Nanobody variants against a Flavobacteriaceae DUF1508 protein

This site on a DUF1508 domain-containing protein from Flavobacteriaceae posed a problem of mixed chemistry. Nonpolar side chains lay among lysines, serines and a glutamate, mostly on strands and loops, so a binder had to cover greasy surface while accommodating groups that are costly to take out of water.

Target sequence: MIKIDKKKGGLFQFKLKSNNGRTLLKSIPFSSKEKLDNTLNDIKALKGAKAKLFERKTNTDGKFLVELKNSVGEIVGSSGLYSSEAGMENGILNITNSIELGIK

Starting nanobody: DVQLVESGGGLVQAGGSLRLSCAASGFTFSDHIMYWGRQAPGKGREWVSFIVAGSGDTAYASSVKGRFTISRDNAKNTLYLQMNNLKPEDTALYYCAKWQIENLEDTFSWGQGTQVTVSS

The predicted pose of the binder on its target:
């Protein structure tokens, strides 16, 4: 599911959460709710094209993560860290489900 | 190591203009959202503007909108802030910052700042 937070200074941010409420991914800051909503709609339209939606990465400590991309390839969010590639792939499935379930 | 070095500050009369620069090193500049913030004496730090990686989408605090313009040159690893129609209330130490999410937390790497003083 998707949770939208209003940050200090009038900025907006979304989080993608698992069914048990764990934060899976946190977005970049947005200067308005409208820009955030447009980004979410763009991402929802891409859900069937997972190869375009996600970029897999390894950080300097050897941990795995995924970056969420919009329709023009811009990074709009970043996941937590995973200890294994398999854990990261399971994380991608959970993130995809959160996008499909939408805002609660 | 992340290094951010601001320059271009100075003393200017109200109504004047300044262009701030921020030279970046130690990271892939083109991949990161970059920020300008400022801190007036005795006040907390406030955000001024940011520019998104890739598209270059920008945002501005209401107090500077229409007067300040953020830009970046990814080939030179440099962030800019064009400040027009400066007012005495714009007097502050101006910082650039690299924004990132580390393990689901927003973090910033700040420079040391450049002083802007606007006289009446």

Nothing was measured in the lab: the structures were predicted, and each effect was judged by computation. Numbering runs sequentially along each chain and follows no antibody scheme.

At the start, the nanobody's Ile33 in CDR1 and Trp99 in CDR3 rested on target Ile28 and Pro29. CDR2 met target Leu11 and Glu74, while the rest of CDR3 reached target Gln13 and the segments around Leu25 and Ser79. Each variant was compared with the baseline, the best design up to that point.

Predicted affinity after W99D stood below that of the starting design. Tryptophan had covered target Ile28 and Pro29, and with aspartate the nanobody could not be placed reliably. A small, charged group was presumably a poor partner for that nonpolar patch.

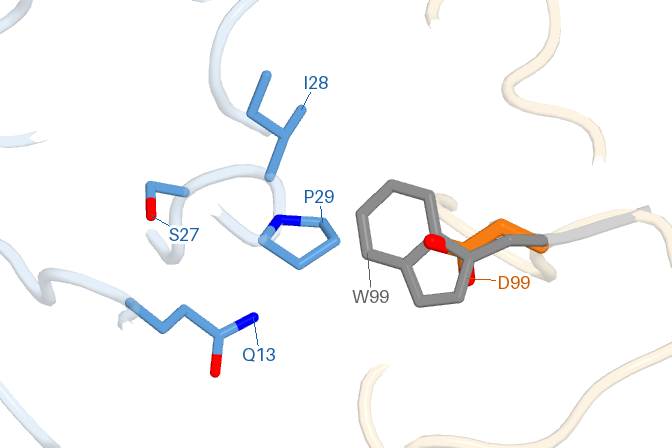
W99D laid onto the earlier pose, with the old side chain gray, the new one orange, and target Gln13, Ser27, Ile28 and Pro29 blue. Dashes in these pictures mark polar contacts in a single prediction; the discussion ignores those that don't recur across predictions.

A53Q, placed in the baseline, shifted predicted binding favorably. Alanine at this CDR2 position had only grazed target Glu74, whereas the longer glutamine lay against it and hydrogen-bonded to the backbone of target Ile75. Binder Asp57 also gained a hydrogen bond to target Ser31 and a salt bridge with Lys35, although binder Asp106 lost its bond to target Gln13. A53Q was carried forward.

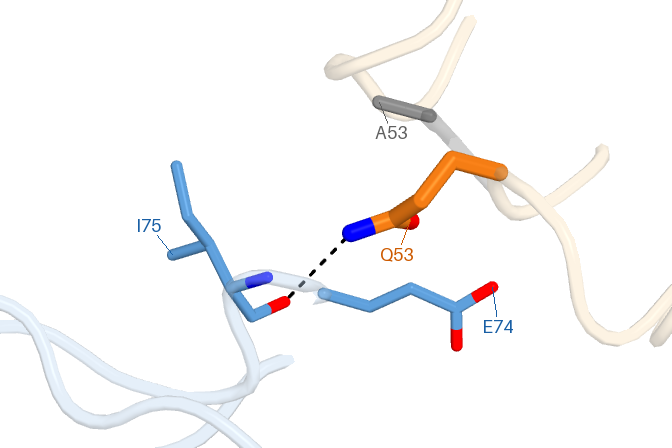
A53Q beside target Glu74 and Ile75.

W99D, made in this new background, was predicted to disfavor complex formation. The pose moved, and Asp99 formed salt bridges with target Lys7 and Lys26 in place of the tryptophan's packing on Ile28 and Pro29. Binder Tyr35 and Trp47 picked up contacts, but Gln53 lost its hold and Asp57 its bond to target Ser31. The new charge pairs apparently did not repay those losses.

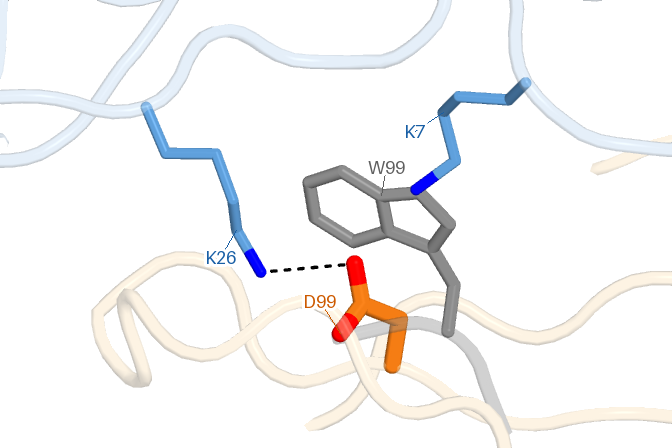
W99D near target Lys7 and Lys26, with the old binder laid onto the new pose.

The modelled interaction between the target and the S55T+D57T variant suffered. Binder Ser55 had made a backbone hydrogen bond to target Glu74, and binder Asp57 had engaged target Ser31 and Lys35. Neither threonine kept a stable contact, though framework Trp47 settled on target Leu11. This pair alone could not apportion the damage.

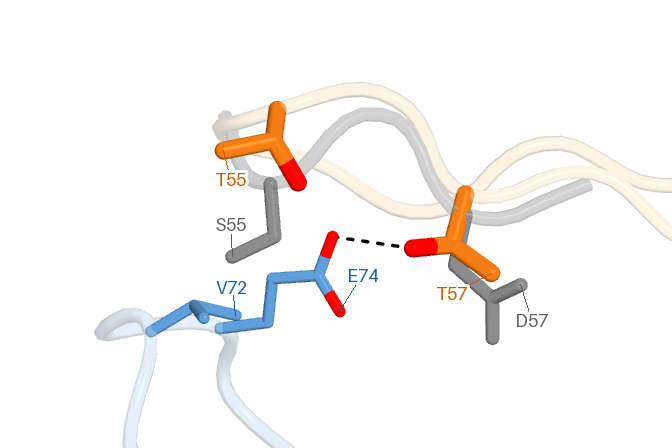
S55T+D57T with target Val72 and Glu74, the old binder laid onto the new pose.

In terms of predicted binding, D57T alone was a step backward from the baseline. The neutral threonine gave up the salt bridge to the target's helical Lys35 and the hydrogen bonds to Ser31. Binder Gln53 also slipped off target Glu74, while Trp47 again met target Leu11. Replacing the aspartate was thus enough to do harm, probably because its carboxylate served both a charged and a polar partner.

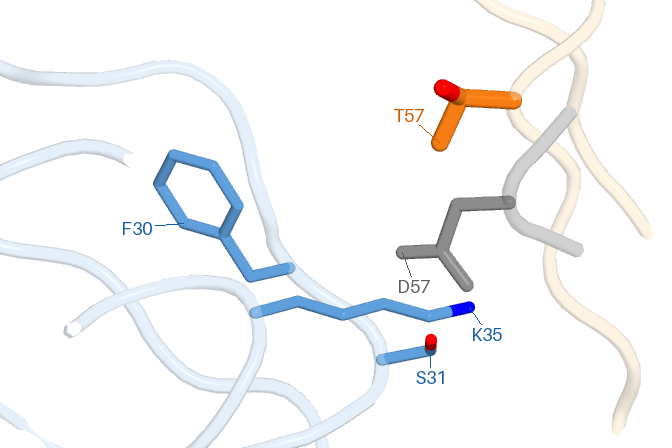
D57T beside target Phe30, Ser31 and Lys35.

Computed affinity after W99Y stood above that of the baseline. Tyrosine stayed on target Pro29 but, in this model, no longer packed against Ile28. The contacts did not explain the gain, though the smaller aromatic ring may have fitted more comfortably. W99Y joined A53Q in the baseline.

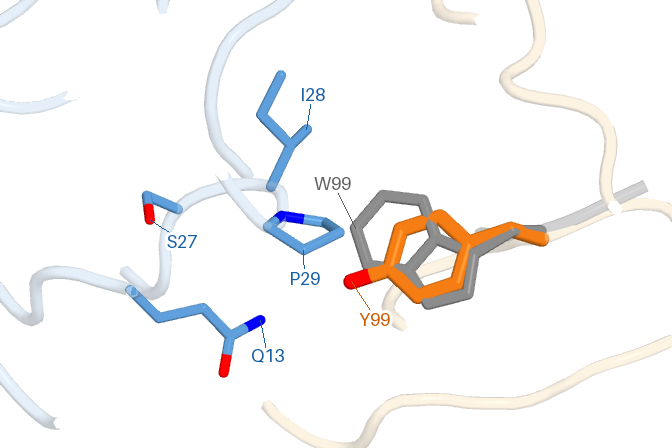
W99Y beside target Gln13, Ser27, Ile28 and Pro29.

Introducing D106Y shifted predicted binding unfavorably. This CDR3 aspartate had hydrogen-bonded to target Gln13 and paired with Lys26, and tyrosine merely leaned on both. Binder Ile33 and Leu104 added some packing, which seemed a poor exchange for a negative charge beside a lysine.

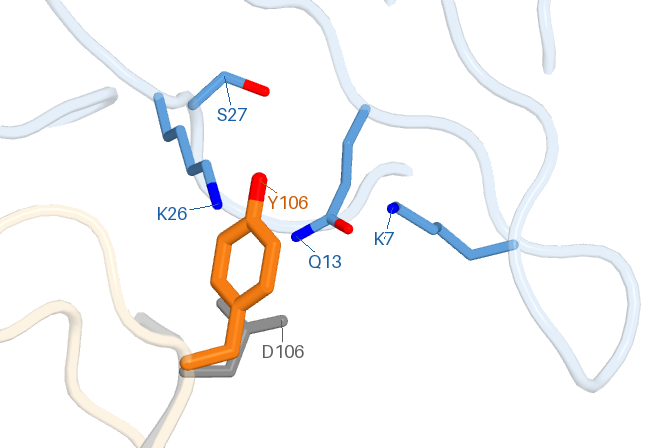
D106Y among target Lys7, Gln13, Lys26 and Ser27.

L104D was expected to disfavor complex formation strongly. The CDR3 leucine had nestled against target Thr23, Leu25, Ser79 and Gly80, bridging two stretches of chain. With aspartate, no dependable binding geometry emerged, plausibly because a charge is expensive to bury there.

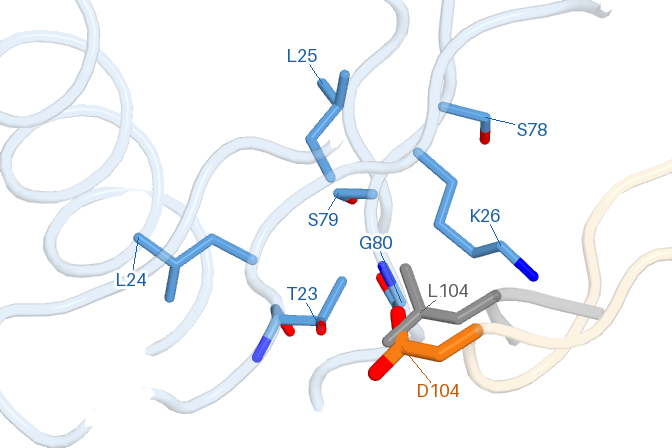
L104D with target Thr23 to Lys26 and Ser78 to Gly80.

The predicted interaction with the I33L+Y99G variant suffered badly. Binder Ile33 had touched target Ile28, binder Tyr99 had covered target Pro29, and after the change the placement of the nanobody became uncertain. Glycine removed a ring and may have loosened CDR3, but its effect could not be separated from that of the leucine.

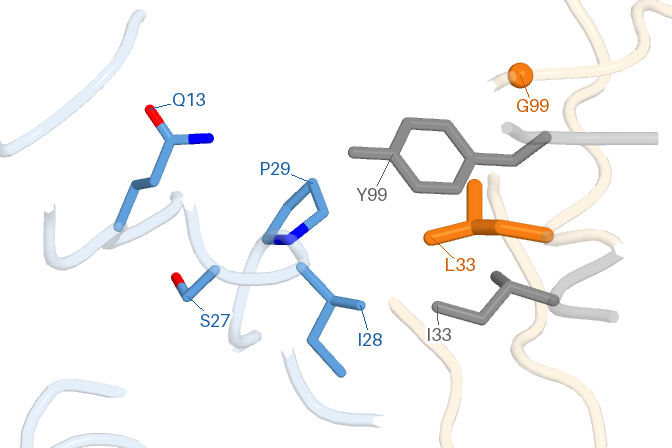
I33L+Y99G with target Gln13, Ser27, Ile28 and Pro29.

For computed binding, Y35A+G54R was an improvement over the baseline. Tyr35 in CDR1 had only brushed target Pro29, and alanine made no lasting contact. In CDR2, where Gly54 had lacked a partner, arginine lay against target Glu74 and formed a backbone hydrogen bond to it. A positive residue near a glutamate was chemically sensible, but neither mutation was tested alone. Both were carried forward.

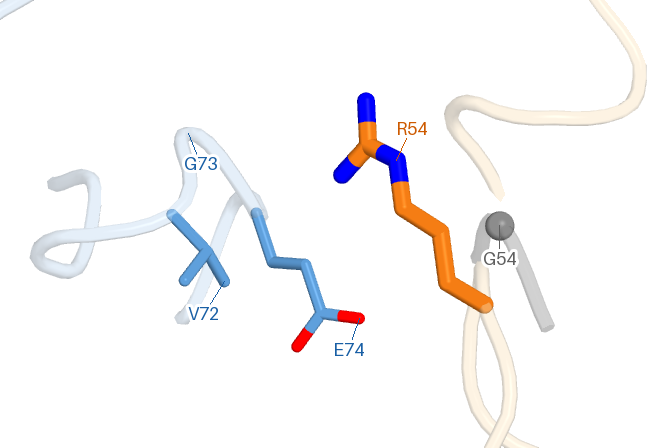
G54R beside target Val72, Gly73 and Glu74.

Predicted affinity after F50V fell far below that of the baseline. The CDR2 phenylalanine had spanned target Leu11 and Pro29, and valine, probably too short, held neither. Binder Arg54 also lost its backbone bond to target Glu74, suggesting that the ring helped seat the rest of the loop.

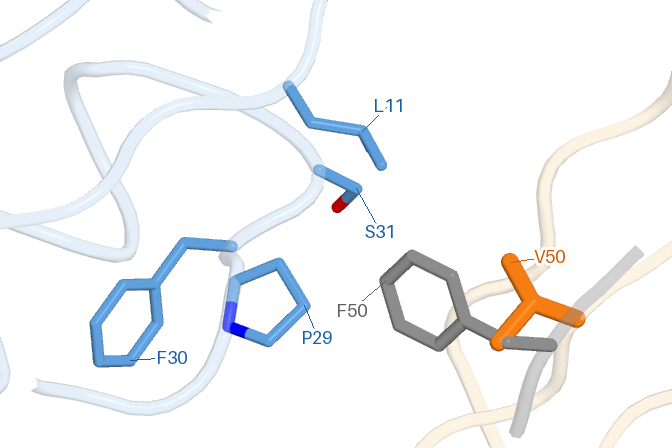
F50V beside target Leu11, Pro29, Phe30 and Ser31.

N103I, placed in the baseline, shifted modelled binding sharply for the worse. Asn103 in CDR3 had rested on target Leu81, but isoleucine moved onto Thr23, Leu25, Ser79 and Gly80, the target patch used by binder Leu104. That leucine lost target Thr23 and Leu25, and binder Tyr99 lost a contact it had by then made with target Ile28. Despite new contacts from binder Ile101 and Glu102, adjacent hydrophobic residues seemed to compete for one site.

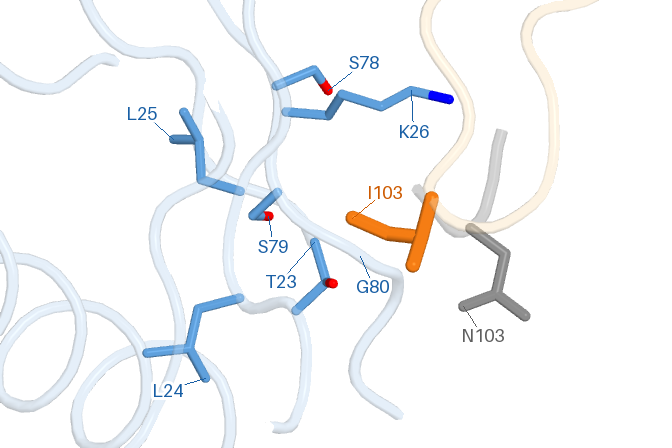
N103I with target Thr23 to Lys26 and Ser78 to Gly80, the old binder laid onto the new pose.

S55Y likely disfavored complex formation, according to the prediction. The CDR2 serine had scarcely reached target Glu74, while tyrosine packed against target Val72. The contacts offered no clear reason for the decline.

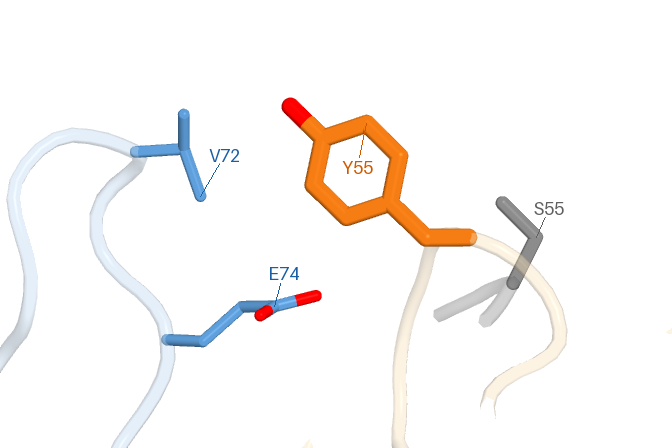
S55Y beside target Val72 and Glu74.

The computed interaction suffered when D106Y was tried in the updated baseline. Here Asp106 had formed salt bridges with both target Lys7 and Lys26. Tyrosine retained a hydrogen bond to target Gln13, packed against Gln13 and Lys26, and bonded to the backbone of Ser27. Even a well-connected neutral residue apparently could not replace the charge.

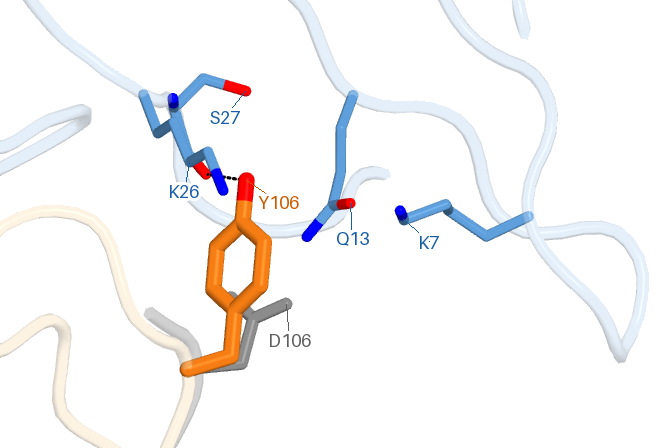
D106Y with target Lys7, Gln13, Lys26 and Ser27.

In terms of predicted binding, F50Y+Y99M was a large step backward. Binder Tyr50 kept the phenylalanine's contacts with target Leu11 and Pro29. Binder Met99 held target Pro29 but released Ile28, which binder Ile101 then touched. Burying a hydroxyl or losing a rigid ring could each have been costly, but these modest contact changes explained neither the size of the drop nor its source.

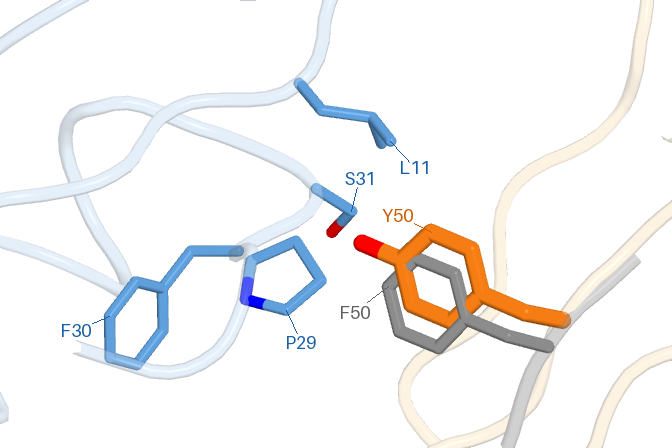
F50Y beside target Leu11, Pro29, Phe30 and Ser31.

Expected affinity after R54S+L104W stood far below that of the baseline. Ser54 kept the backbone bond to target Glu74 and traded the arginine's packing for a further hydrogen bond. Trp104 retained the leucine's contacts and spread onto target Leu24 and Lys26. The indole may have been too bulky, or the arginine may have been missed, and the contacts did not settle which.

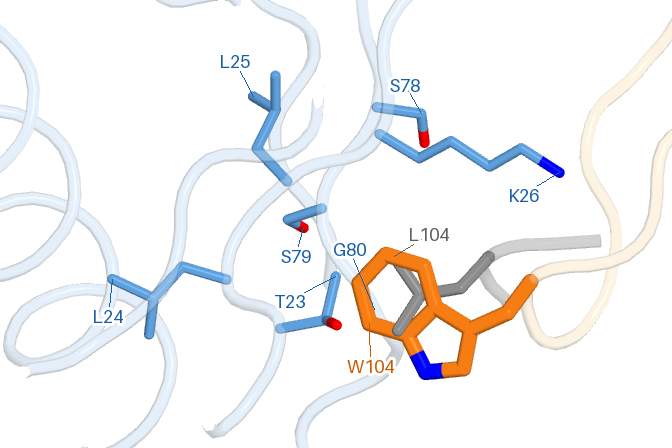
L104W against target Thr23 to Lys26 and Ser78 to Gly80.

Putting D57N+D106Y into the baseline shifted predicted binding very unfavorably. Asparagine, although close to aspartate in shape, let go of target Ser31 and Lys35. Tyr106 again exchanged the salt bridges with target Lys7 and Lys26 for neutral contacts, and binder Tyr99 came away from target Ile28. The loss exceeded that from D106Y alone, consistent with both carboxylates contributing.

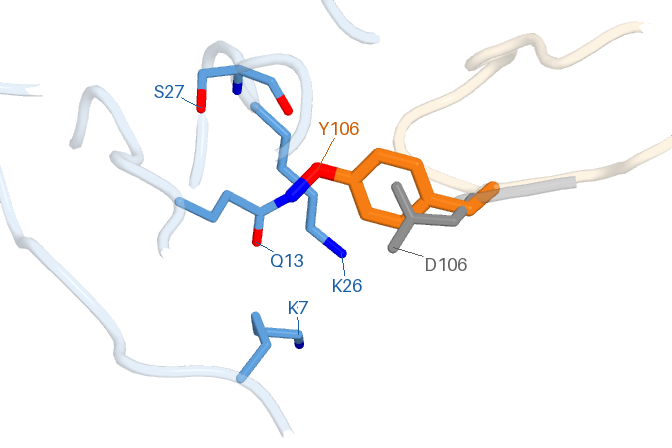
D106Y in the double mutant, beside target Lys7, Gln13, Lys26 and Ser27.

The best design overall carried Y35A+A53Q+G54R+W99Y. Its predicted binding was far better than that of the start, and its interface was modelled with confidence.

Final nanobody: DVQLVESGGGLVQAGGSLRLSCAASGFTFSDHIMAWGRQAPGKGREWVSFIVQRSGDTAYASSVKGRFTISRDNAKNTLYLQMNNLKPEDTALYYCAKYQIENLEDTFSWGQGTQVTVSS

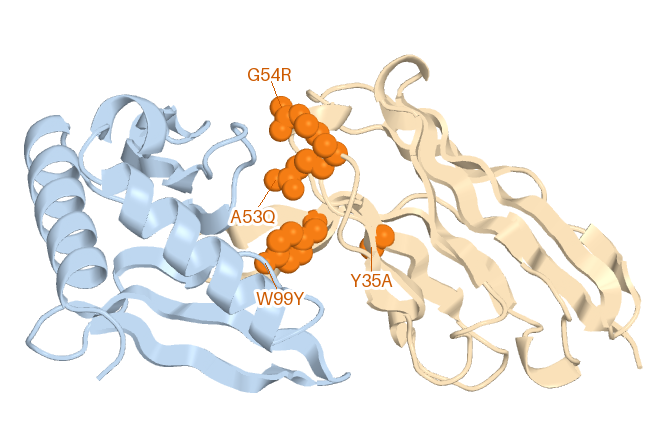
The whole final complex, with the target pale blue, the binder pale orange and the side chains that differ from the start as orange spheres.

The predictions favored a binder with fitted nonpolar contacts and well-placed acids. On the nanobody, that meant phenylalanine at 50 over target Leu11 and Pro29, an aromatic ring at 99, preferably tyrosine, joining Ile33 on the target's Ile28 and Pro29 patch, and leucine at 104 against target Thr23, Leu25, Ser79 and Gly80. Aspartate was preferred at binder position 57, facing target Ser31 and Lys35, and at 106, facing target Lys7, Gln13 and Lys26. Binder Gln53 reached the backbone of target Ile75, and Arg54, favored in combination with Ala35, lay against target Glu74.

The changes to avoid in the binder, by the same predictions, were neutralizing either aspartate, putting an acid at 99 or 104, shrinking the ring at 50 to valine, and installing a hydrophobic rival to Leu104 at 103 or a bulky tyrosine at 55. Extra contact alone was a poor guide, since several variants that gained contacts were still predicted to bind less well.